User: The target is the GRAM domain-containing protein from Aliicoccus persicus.

Target sequence: MDLTQYGKPLHRGSANVWKRGEPVRGKLYLLEQALIHQQEGHHLRSDTFIIELKDVESVSFKNFLGFIPNGLLIKTMDGEAHSLVVNRRKNWKEKIDTQRQTLKQL

Starting nanobody, numbered sequentially along the chain: QVQLVESGGGLVQAGDSLRLSCAASGRTDSVIKLGWFRQAPGKERERVASIVTVFGSTDYADSVKGRFTISRDNAKRTLYLQMNTLKPEDTAVYYCAALASDTTIYWGQGTQVTVSS

Structure prediction before any mutation:
Amino acid sequence: MDLTQYGKPLHRGSANVWKRGEPVRGKLYLLEQALIHQQEGHHLRSDTFIIELKDVESVSFKNFLGFIPNGLLIKTMDGEAHSLVVNRRKNWKEKIDTQRQTLKQL
Amino acid sequence: QVQLVESGGGLVQAGDSLRLSCAASGRTDSVIKLGWFRQAPGKERERVASIVTVFGSTDYADSVKGRFTISRDNAKRTLYLQMNTLKPEDTAVYYCAALASDTTIYWGQGTQVTVSS
Repeated sequence: MDLTQYGKPLHRGSANVWKRGEPVRGKLYLLEQALIHQQEGHHLRSDTFIIELKDVESVSFKNFLGFIPNGLLIKTMDGEAHSLVVNRRKNWKEKIDTQRQTLKQL
Repeated sequence: QVQLVESGGGLVQAGDSLRLSCAASGRTDSVIKLGWFRQAPGKERERVASIVTVFGSTDYADSVKGRFTISRDNAKRTLYLQMNTLKPEDTAVYYCAALASDTTIYWGQGTQVTVSS
């Protein structure tokens, strides 16, 4: 997938997305206007997950099993919620929220 | 540097339509969001409509939904605001704005729209 059509890449790293109780492995990309998760080993568009940053309502921490401190919960304004497992989740939240705030300036 | 110049304002009657234009020049490839704002006498400036550059997603103030349409022509580097079914409460100075990726906001000098009953 050519990510340059979505703007300048700002941050990337390995991430799991929880779907139907299972972690889906892949890469998470923060771009100027979007957050994109690209599933490993798949080339179909259905294996790519895109959130426009303007549609993000909140980014919060989620502890899996109540005590595993590696999760992010991303809520969107349409009522959907996405659970992610990332390294250095405080850094991810800070970077995502910075871009969200930039877009809200206008 | 981005320069913005609005045009198309004027005096119209309630129910009329008007189209505003905003010509952009300079380093416009760095712009990530564009918008129209308005300020009536004695009121704070308010957002009317906005459009993001990559996805083209739009947003509107509740007071103009269904009446106003924001659009852009990338080849002409021009942002438009189509204003239909104008009301006296739409009377304001209308400003074009651009948000650059470095977080700078550029403003035009504004164009007056006056809607008489």

Advisor: All structures and binding changes here are computed rather than measured, with each outcome reflecting how a structure prediction model rates that variant's interface.

User: What does Leu99Ser do in the binder's CDR3?

Advisor: It brings a large predicted loss. Leu99 rests against the target's Thr102, Leu103 and Leu106, and with serine the model cannot place the binder reliably. A small polar side chain probably leaves this hydrophobic patch uncovered.

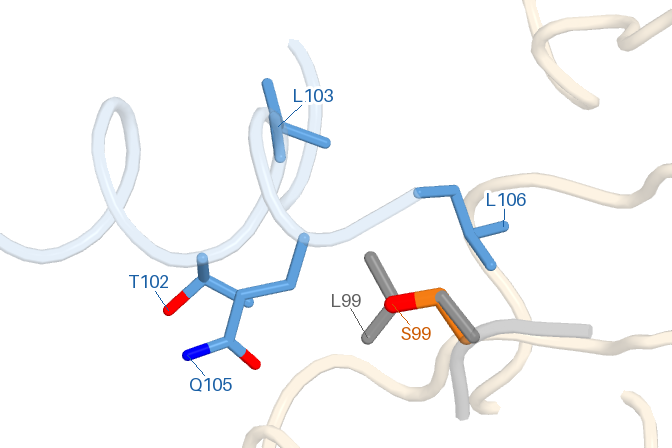
Leu99Ser near target Thr102, Leu103 and Leu106, with the old side chain gray, the new orange and the target's residues blue. Only one of the repeated predictions is pictured each time, with dashes for its possible hydrogen bonds; some don't hold up in repeat predictions, and the text doesn't count them.

User: And Phe55Lys, in CDR2?

Advisor: That scores below the parent. Phe55 lies against the target's Tyr6, Gln33, Ala34 and Glu52, whereas lysine makes no lasting contact and the binder docks differently. A possible charge pairing with Glu52 apparently cannot replace the ring.

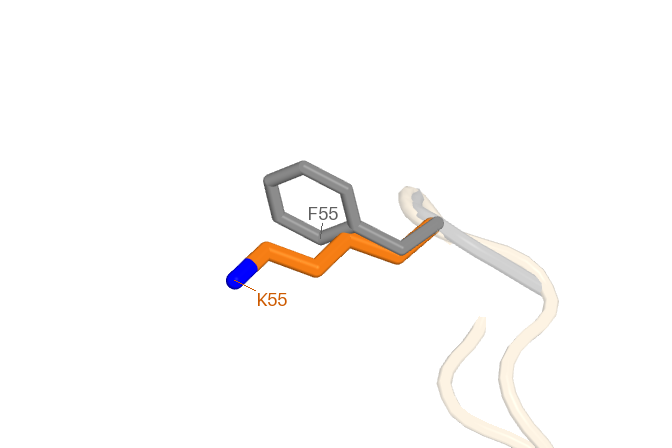
Phe55Lys, with the parent overlaid on the new pose and no target residue close enough to draw.

User: What about Phe55Thr?

Advisor: Predicted affinity is much lower, and no dependable pose emerges. Threonine is probably too short to span the surface the phenyl ring covers.

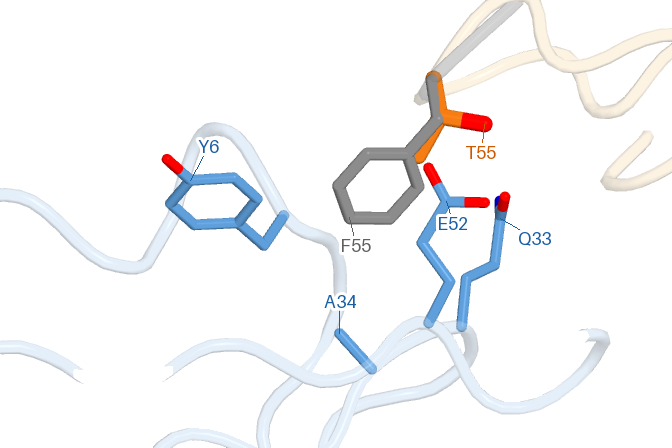
Phe55Thr overlaid on the parent's pose, near target Tyr6, Gln33, Ala34 and Glu52.

User: How does Gly35Lys/Ser50Phe fare?

Advisor: It comes out far behind in the prediction. Gly35 in CDR1 only grazes the target's Leu106, and Ser50 in CDR2 has no consistent contact. The mutant's placement is uncertain, perhaps through crowding, but either mutation could be responsible.

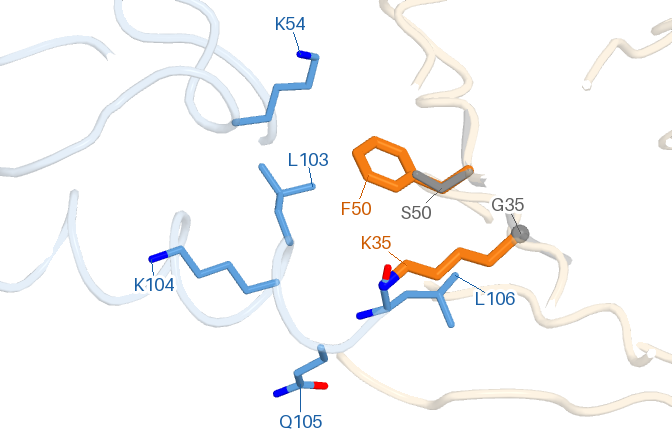
Gly35Lys/Ser50Phe overlaid on the parent's pose, near target Lys54, Leu103 and Leu106.

User: And Leu34Tyr/Thr103Gln?

Advisor: This is a predicted gain, and the mutant becomes the parent. In CDR3, Gln103 keeps threonine's contact with the target's Thr102, and its longer amide side chain hydrogen-bonds to the target's Gln105. In CDR1, Leu34 brushes the target's Leu106, while Tyr34 has no regular contact. The binder's Leu99 trades target Leu103 for Gln105, which the binder's Ile105 leaves. Neither mutation can be credited alone.

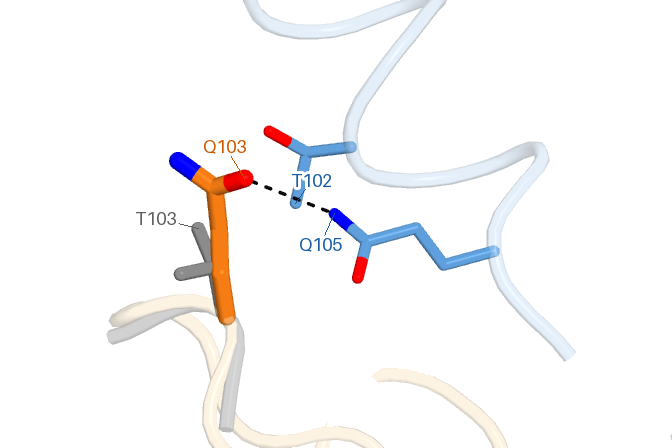
Thr103Gln beside target Thr102 and Gln105.

User: What does Phe55Met do?

Advisor: It scores far below the parent. Methionine still touches the target's Tyr6 and Glu52, but gives up Gln33, Ala34 and Ile50. The binder's Ile32 gains a backbone hydrogen bond to target Gln33, while its Ser101 loses a hydrogen bond to target Glu32. Hydrophobicity seems insufficient without the flat ring.

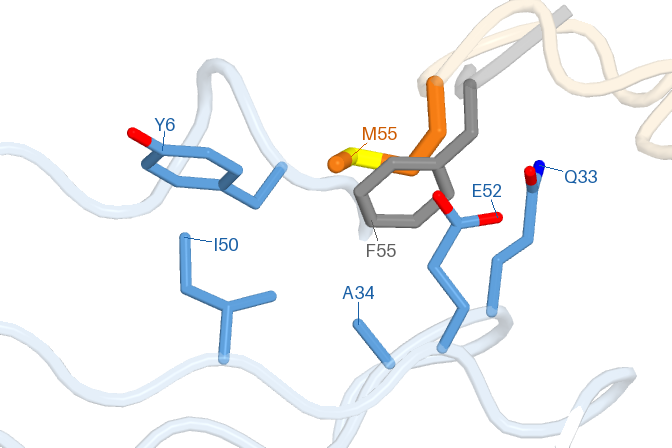
Phe55Met among target Tyr6, Gln33, Ala34, Ile50 and Glu52.

User: How about Val52Asn/Val54Lys in CDR2?

Advisor: The pair is predicted to be very harmful, leaving no trustworthy pose. Val52 contacts the target's Lys54, while Val54 meets its Tyr6 and Gln33, with a backbone hydrogen bond to the latter. Polar replacements may spoil that packing, though their effects cannot be separated.

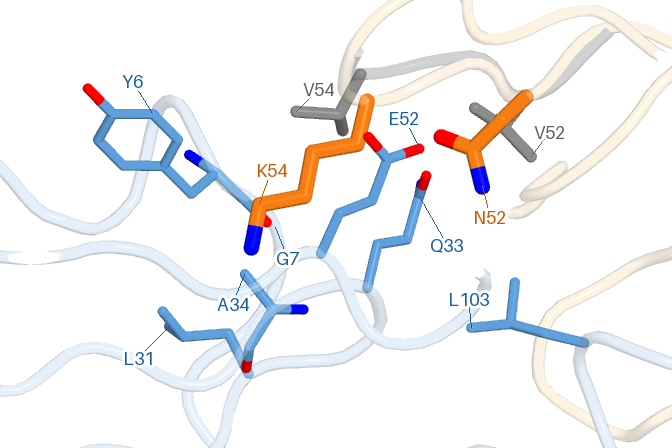
Val52Asn/Val54Lys overlaid on the parent's pose, near target Tyr6, Gln33, Glu52 and Leu103.

User: And Ile32Pro in CDR1?

Advisor: The predicted loss is large. Ile32 nestles against the target's Gln33 and Leu103, and the proline mutant has no convincing placement. Proline offers less reach and restricts the backbone, which may distort the loop.

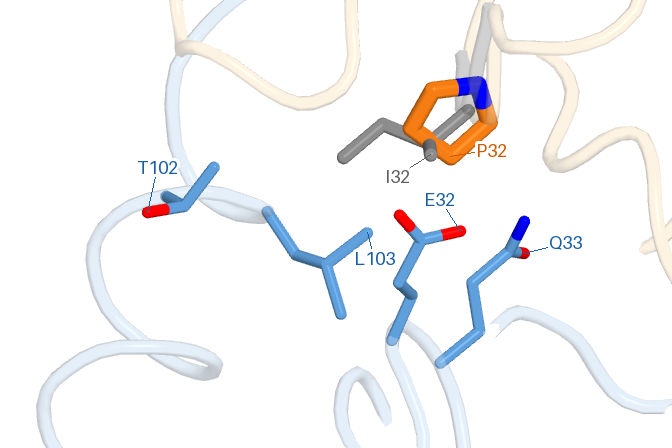
Ile32Pro overlaid on the parent's pose, near target Glu32, Gln33 and Leu103.

User: What happens with Val52Tyr?

Advisor: Predicted affinity is higher, making this the new parent. Tyrosine keeps valine's contact with the target's Lys54 and extends to its Leu103, so the ring plausibly fills spare space. The binder's Asp59 gains a salt bridge to target Lys54, and its Ile32 a backbone hydrogen bond to target Gln33. The binder's Ile105 also takes over from Leu99 against target Gln105.

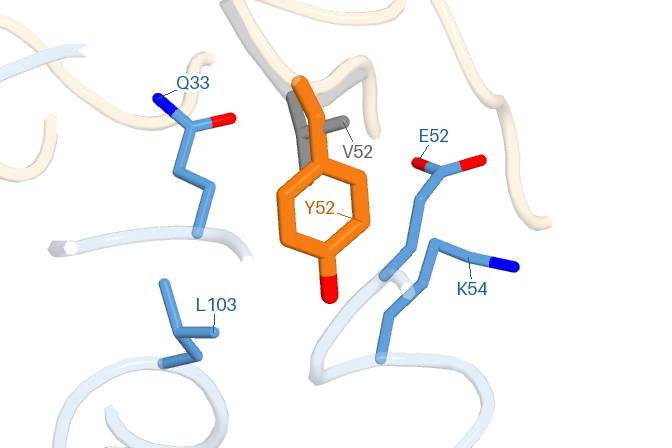
Val52Tyr near target Gln33, Glu52, Lys54 and Leu103.

User: What if Gln103Thr restores the original residue?

Advisor: The prediction is essentially unchanged, so Gln103 stays. Threonine touches the target's Thr102 without the hydrogen bond to its Gln105. That bond seems dispensable here, hinting that Tyr34 mattered in the earlier pair, although its contacts do not explain how.

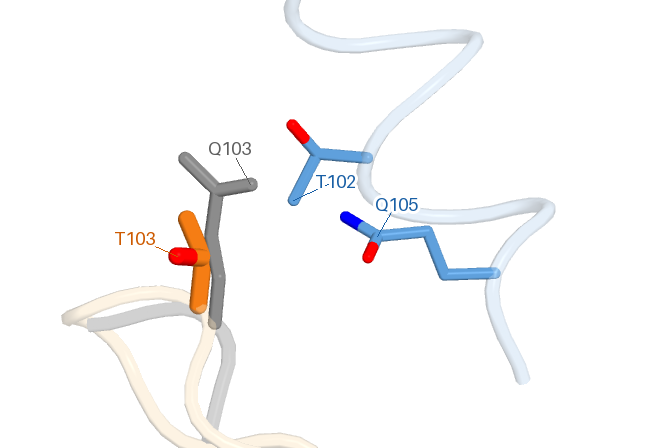
Gln103Thr beside target Thr102 and Gln105.

User: And Tyr52Lys?

Advisor: It falls far behind in the prediction, with no reliable docking. The ring that lies against the target's Lys54 and Leu103 is gone, and the new positive charge may be repelled by that lysine.

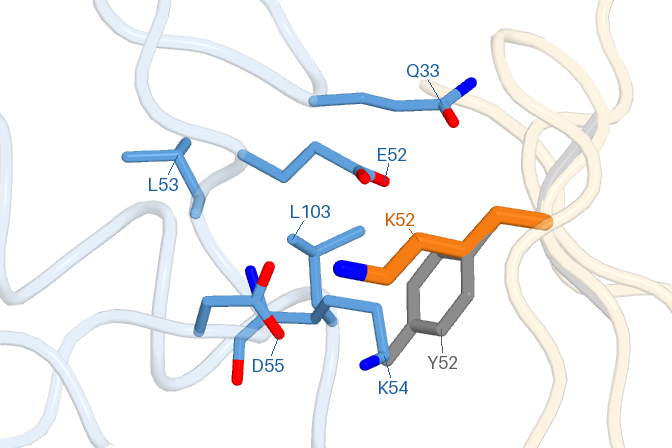
Tyr52Lys overlaid on the parent's pose, near target Glu52, Lys54 and Leu103.

User: What does Gln103Ser do?

Advisor: It is predicted to be harmless but no improvement, so the parent stands. Serine only skims the target's Thr102 and Gln105, suggesting that glutamine's packing adds little, just like its hydrogen bond.

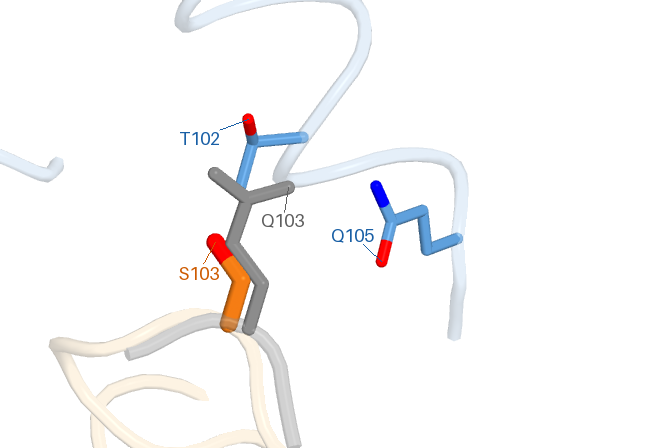
Gln103Ser beside target Thr102 and Gln105.

User: How does Phe55Tyr/Ser101Thr compare?

Advisor: It scores well below the parent, by a large margin, and its pose is unresolved. Tyrosine adds a hydroxyl to the ring beside the target's Ala34 and Ile50, while threonine adds a methyl where CDR3's Ser101 hydrogen-bonds to target Glu32. Either could upset a close fit.

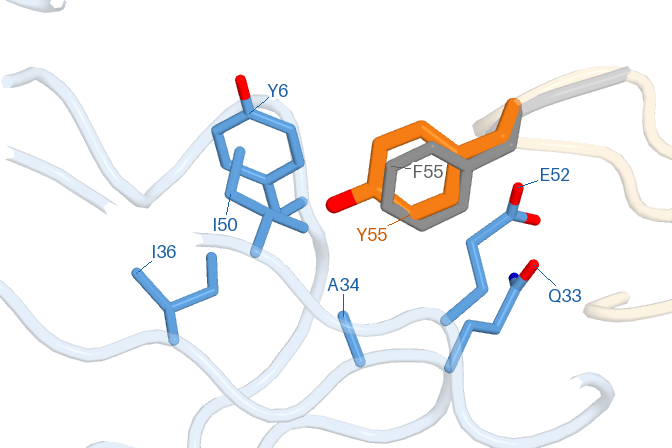
Phe55Tyr overlaid on the parent's pose, near target Tyr6, Ala34, Ile50 and Glu52.

User: And Tyr34Thr/Leu99Trp?

Advisor: Predicted affinity drops sharply, and the model settles on no firm pose. Tryptophan may be too bulky for leucine's place against the target's Thr102, Leu103 and Leu106. Tyr34 hardly reaches target Leu106 but could support the binder's fold, so the cause stays open.

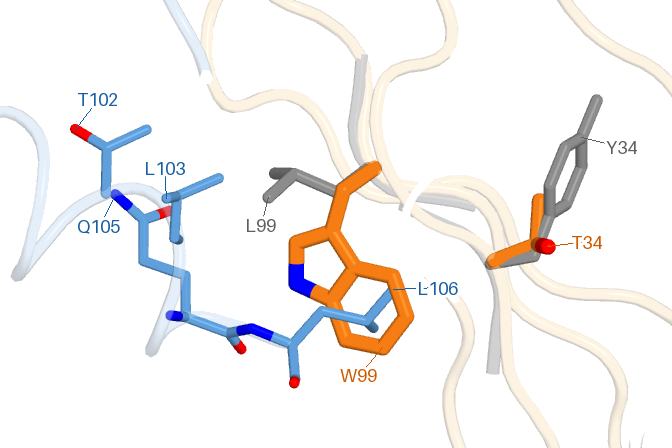
Tyr34Thr/Leu99Trp overlaid on the parent's pose, near target Thr102, Leu103 and Leu106.

User: What about Val54Leu?

Advisor: It scores level with the parent and is not kept. Leucine preserves the packing with target Tyr6 and Gln33 and the backbone hydrogen bond. The binder's Phe55 loses target Gln33 and Ala34, and its Asp59 loses the salt bridge, at no evident predicted cost.

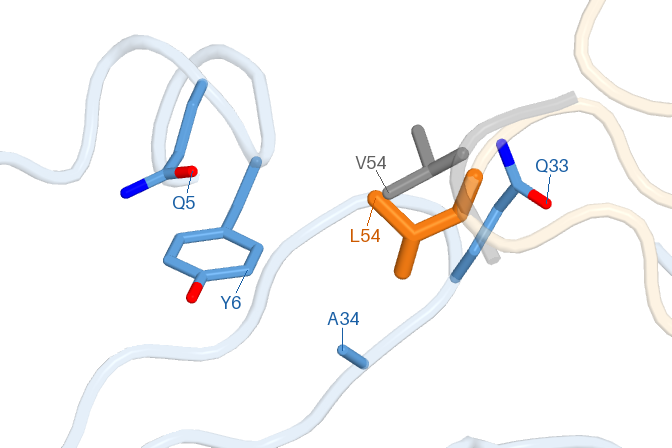
Val54Leu near target Gln5, Tyr6, Gln33 and Ala34.

User: And Ile32Met?

Advisor: This one is predicted to be helpful and becomes the parent. Methionine keeps isoleucine's contacts with target Glu32 and Leu103 and the backbone hydrogen bond to Gln33, but no longer packs against Gln33. Its flexible, unbranched chain may fit more easily, though the contacts alone do not explain the gain.

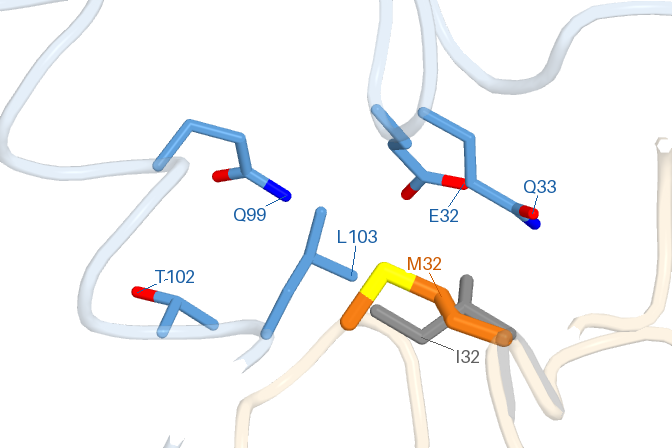
Ile32Met near target Glu32, Gln33 and Leu103.

User: What does Val54His do?

Advisor: The predicted effect is neutral, so valine remains. Histidine retains the contacts with target Tyr6 and Gln33 and adds another hydrogen bond to Gln33. That bond may merely offset the cost of taking a polar group out of water.

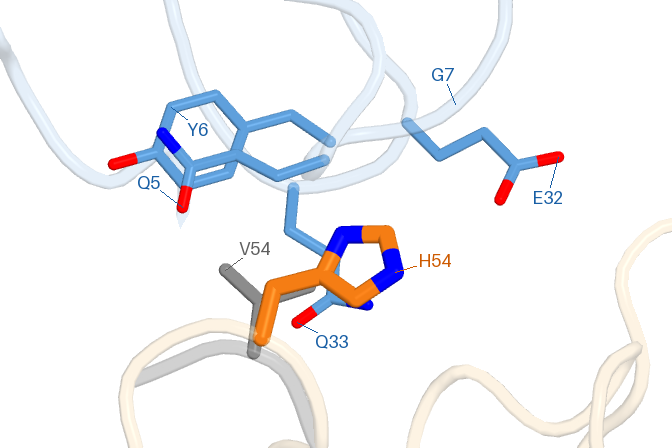
Val54His near target Tyr6, Glu32 and Gln33.

User: How does Gln103Thr fare alongside Met32?

Advisor: It again ties with the parent in the prediction, and glutamine is retained. The contact with target Thr102 survives, and the hydrogen bond to target Gln105 is apparently not missed.

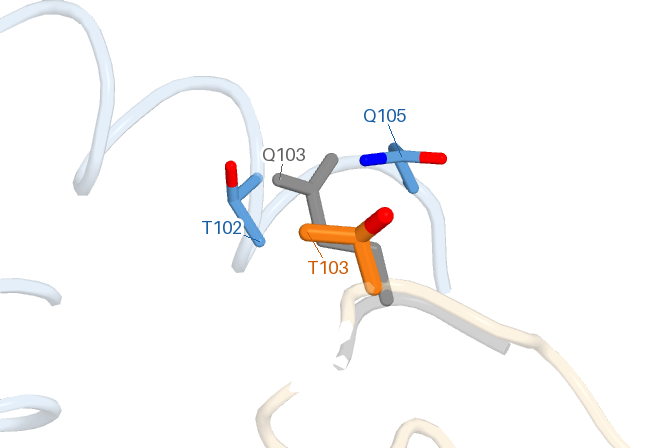
Gln103Thr next to target Thr102 and Gln105.

User: And Val54Glu?

Advisor: That is a large predicted loss, with no credible pose. Valine, leucine and histidine all sit against the target's Tyr6 and Gln33, so charge is a likelier problem than size, perhaps because the target's Glu32 and Glu52 lie in the same region.

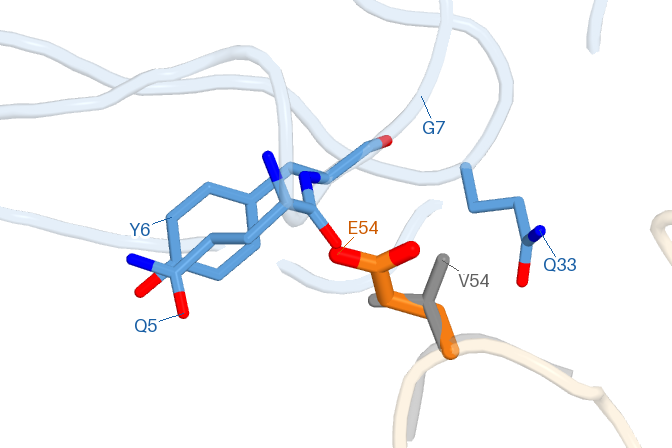
Val54Glu overlaid on the parent's pose, near target Gln5, Tyr6 and Gln33.

User: Which design is best overall?

Advisor: The one carrying Ile32Met/Leu34Tyr/Val52Tyr/Thr103Gln. It scores far above the starting nanobody, with a confidently predicted interface.

Final sequence: QVQLVESGGGLVQAGDSLRLSCAASGRTDSVMKYGWFRQAPGKERERVASIYTVFGSTDYADSVKGRFTISRDNAKRTLYLQMNTLKPEDTAVYYCAALASDQTIYWGQGTQVTVSS

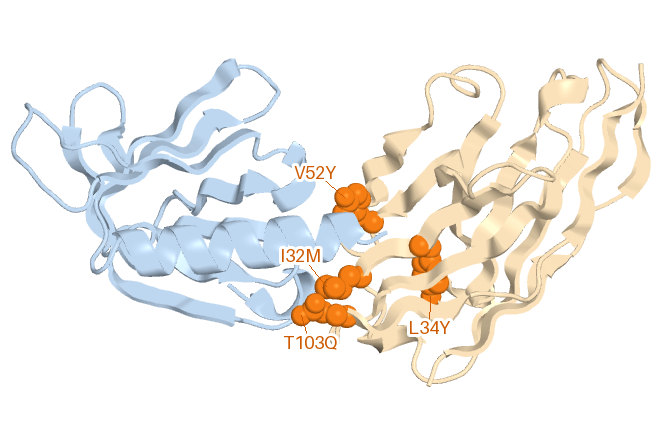
The final complex, with the target pale blue, the binder pale orange and side chains that differ from the start as orange spheres.

User: What does this target want from a binder?

Advisor: The predictions favor well-fitted hydrophobic side chains. In CDR2, they favor phenylalanine at 55 against the target's Tyr6, Ala34 and Ile50, tyrosine at 52 across its Lys54 and Leu103, and valine, leucine or histidine at 54. Methionine at binder position 32 and leucine at 99 both cover target Leu103, with the leucine also meeting Leu106.

Around these, the binder's Lys33 hydrogen-bonds to the backbone of target Leu103 and Leu106, and its Phe37, Ala97 and Ile105 surround Leu106. The binder's Thr53, Ser57, Asp59 and Ser101 pair with target Gln33, Glu52, Lys54 and Glu32 respectively, though none is tested alone. Binder position 103 accepts glutamine, threonine or serine, and Tyr34 may help indirectly.

The predictions disfavor lysine at binder position 52, glutamate at 54, proline at 32, serine at 99, and lysine, threonine or methionine at 55. Added bulk at 35, 50, 99 or 101 and tyrosine at 55 also warrant caution, although those appear only in paired mutations.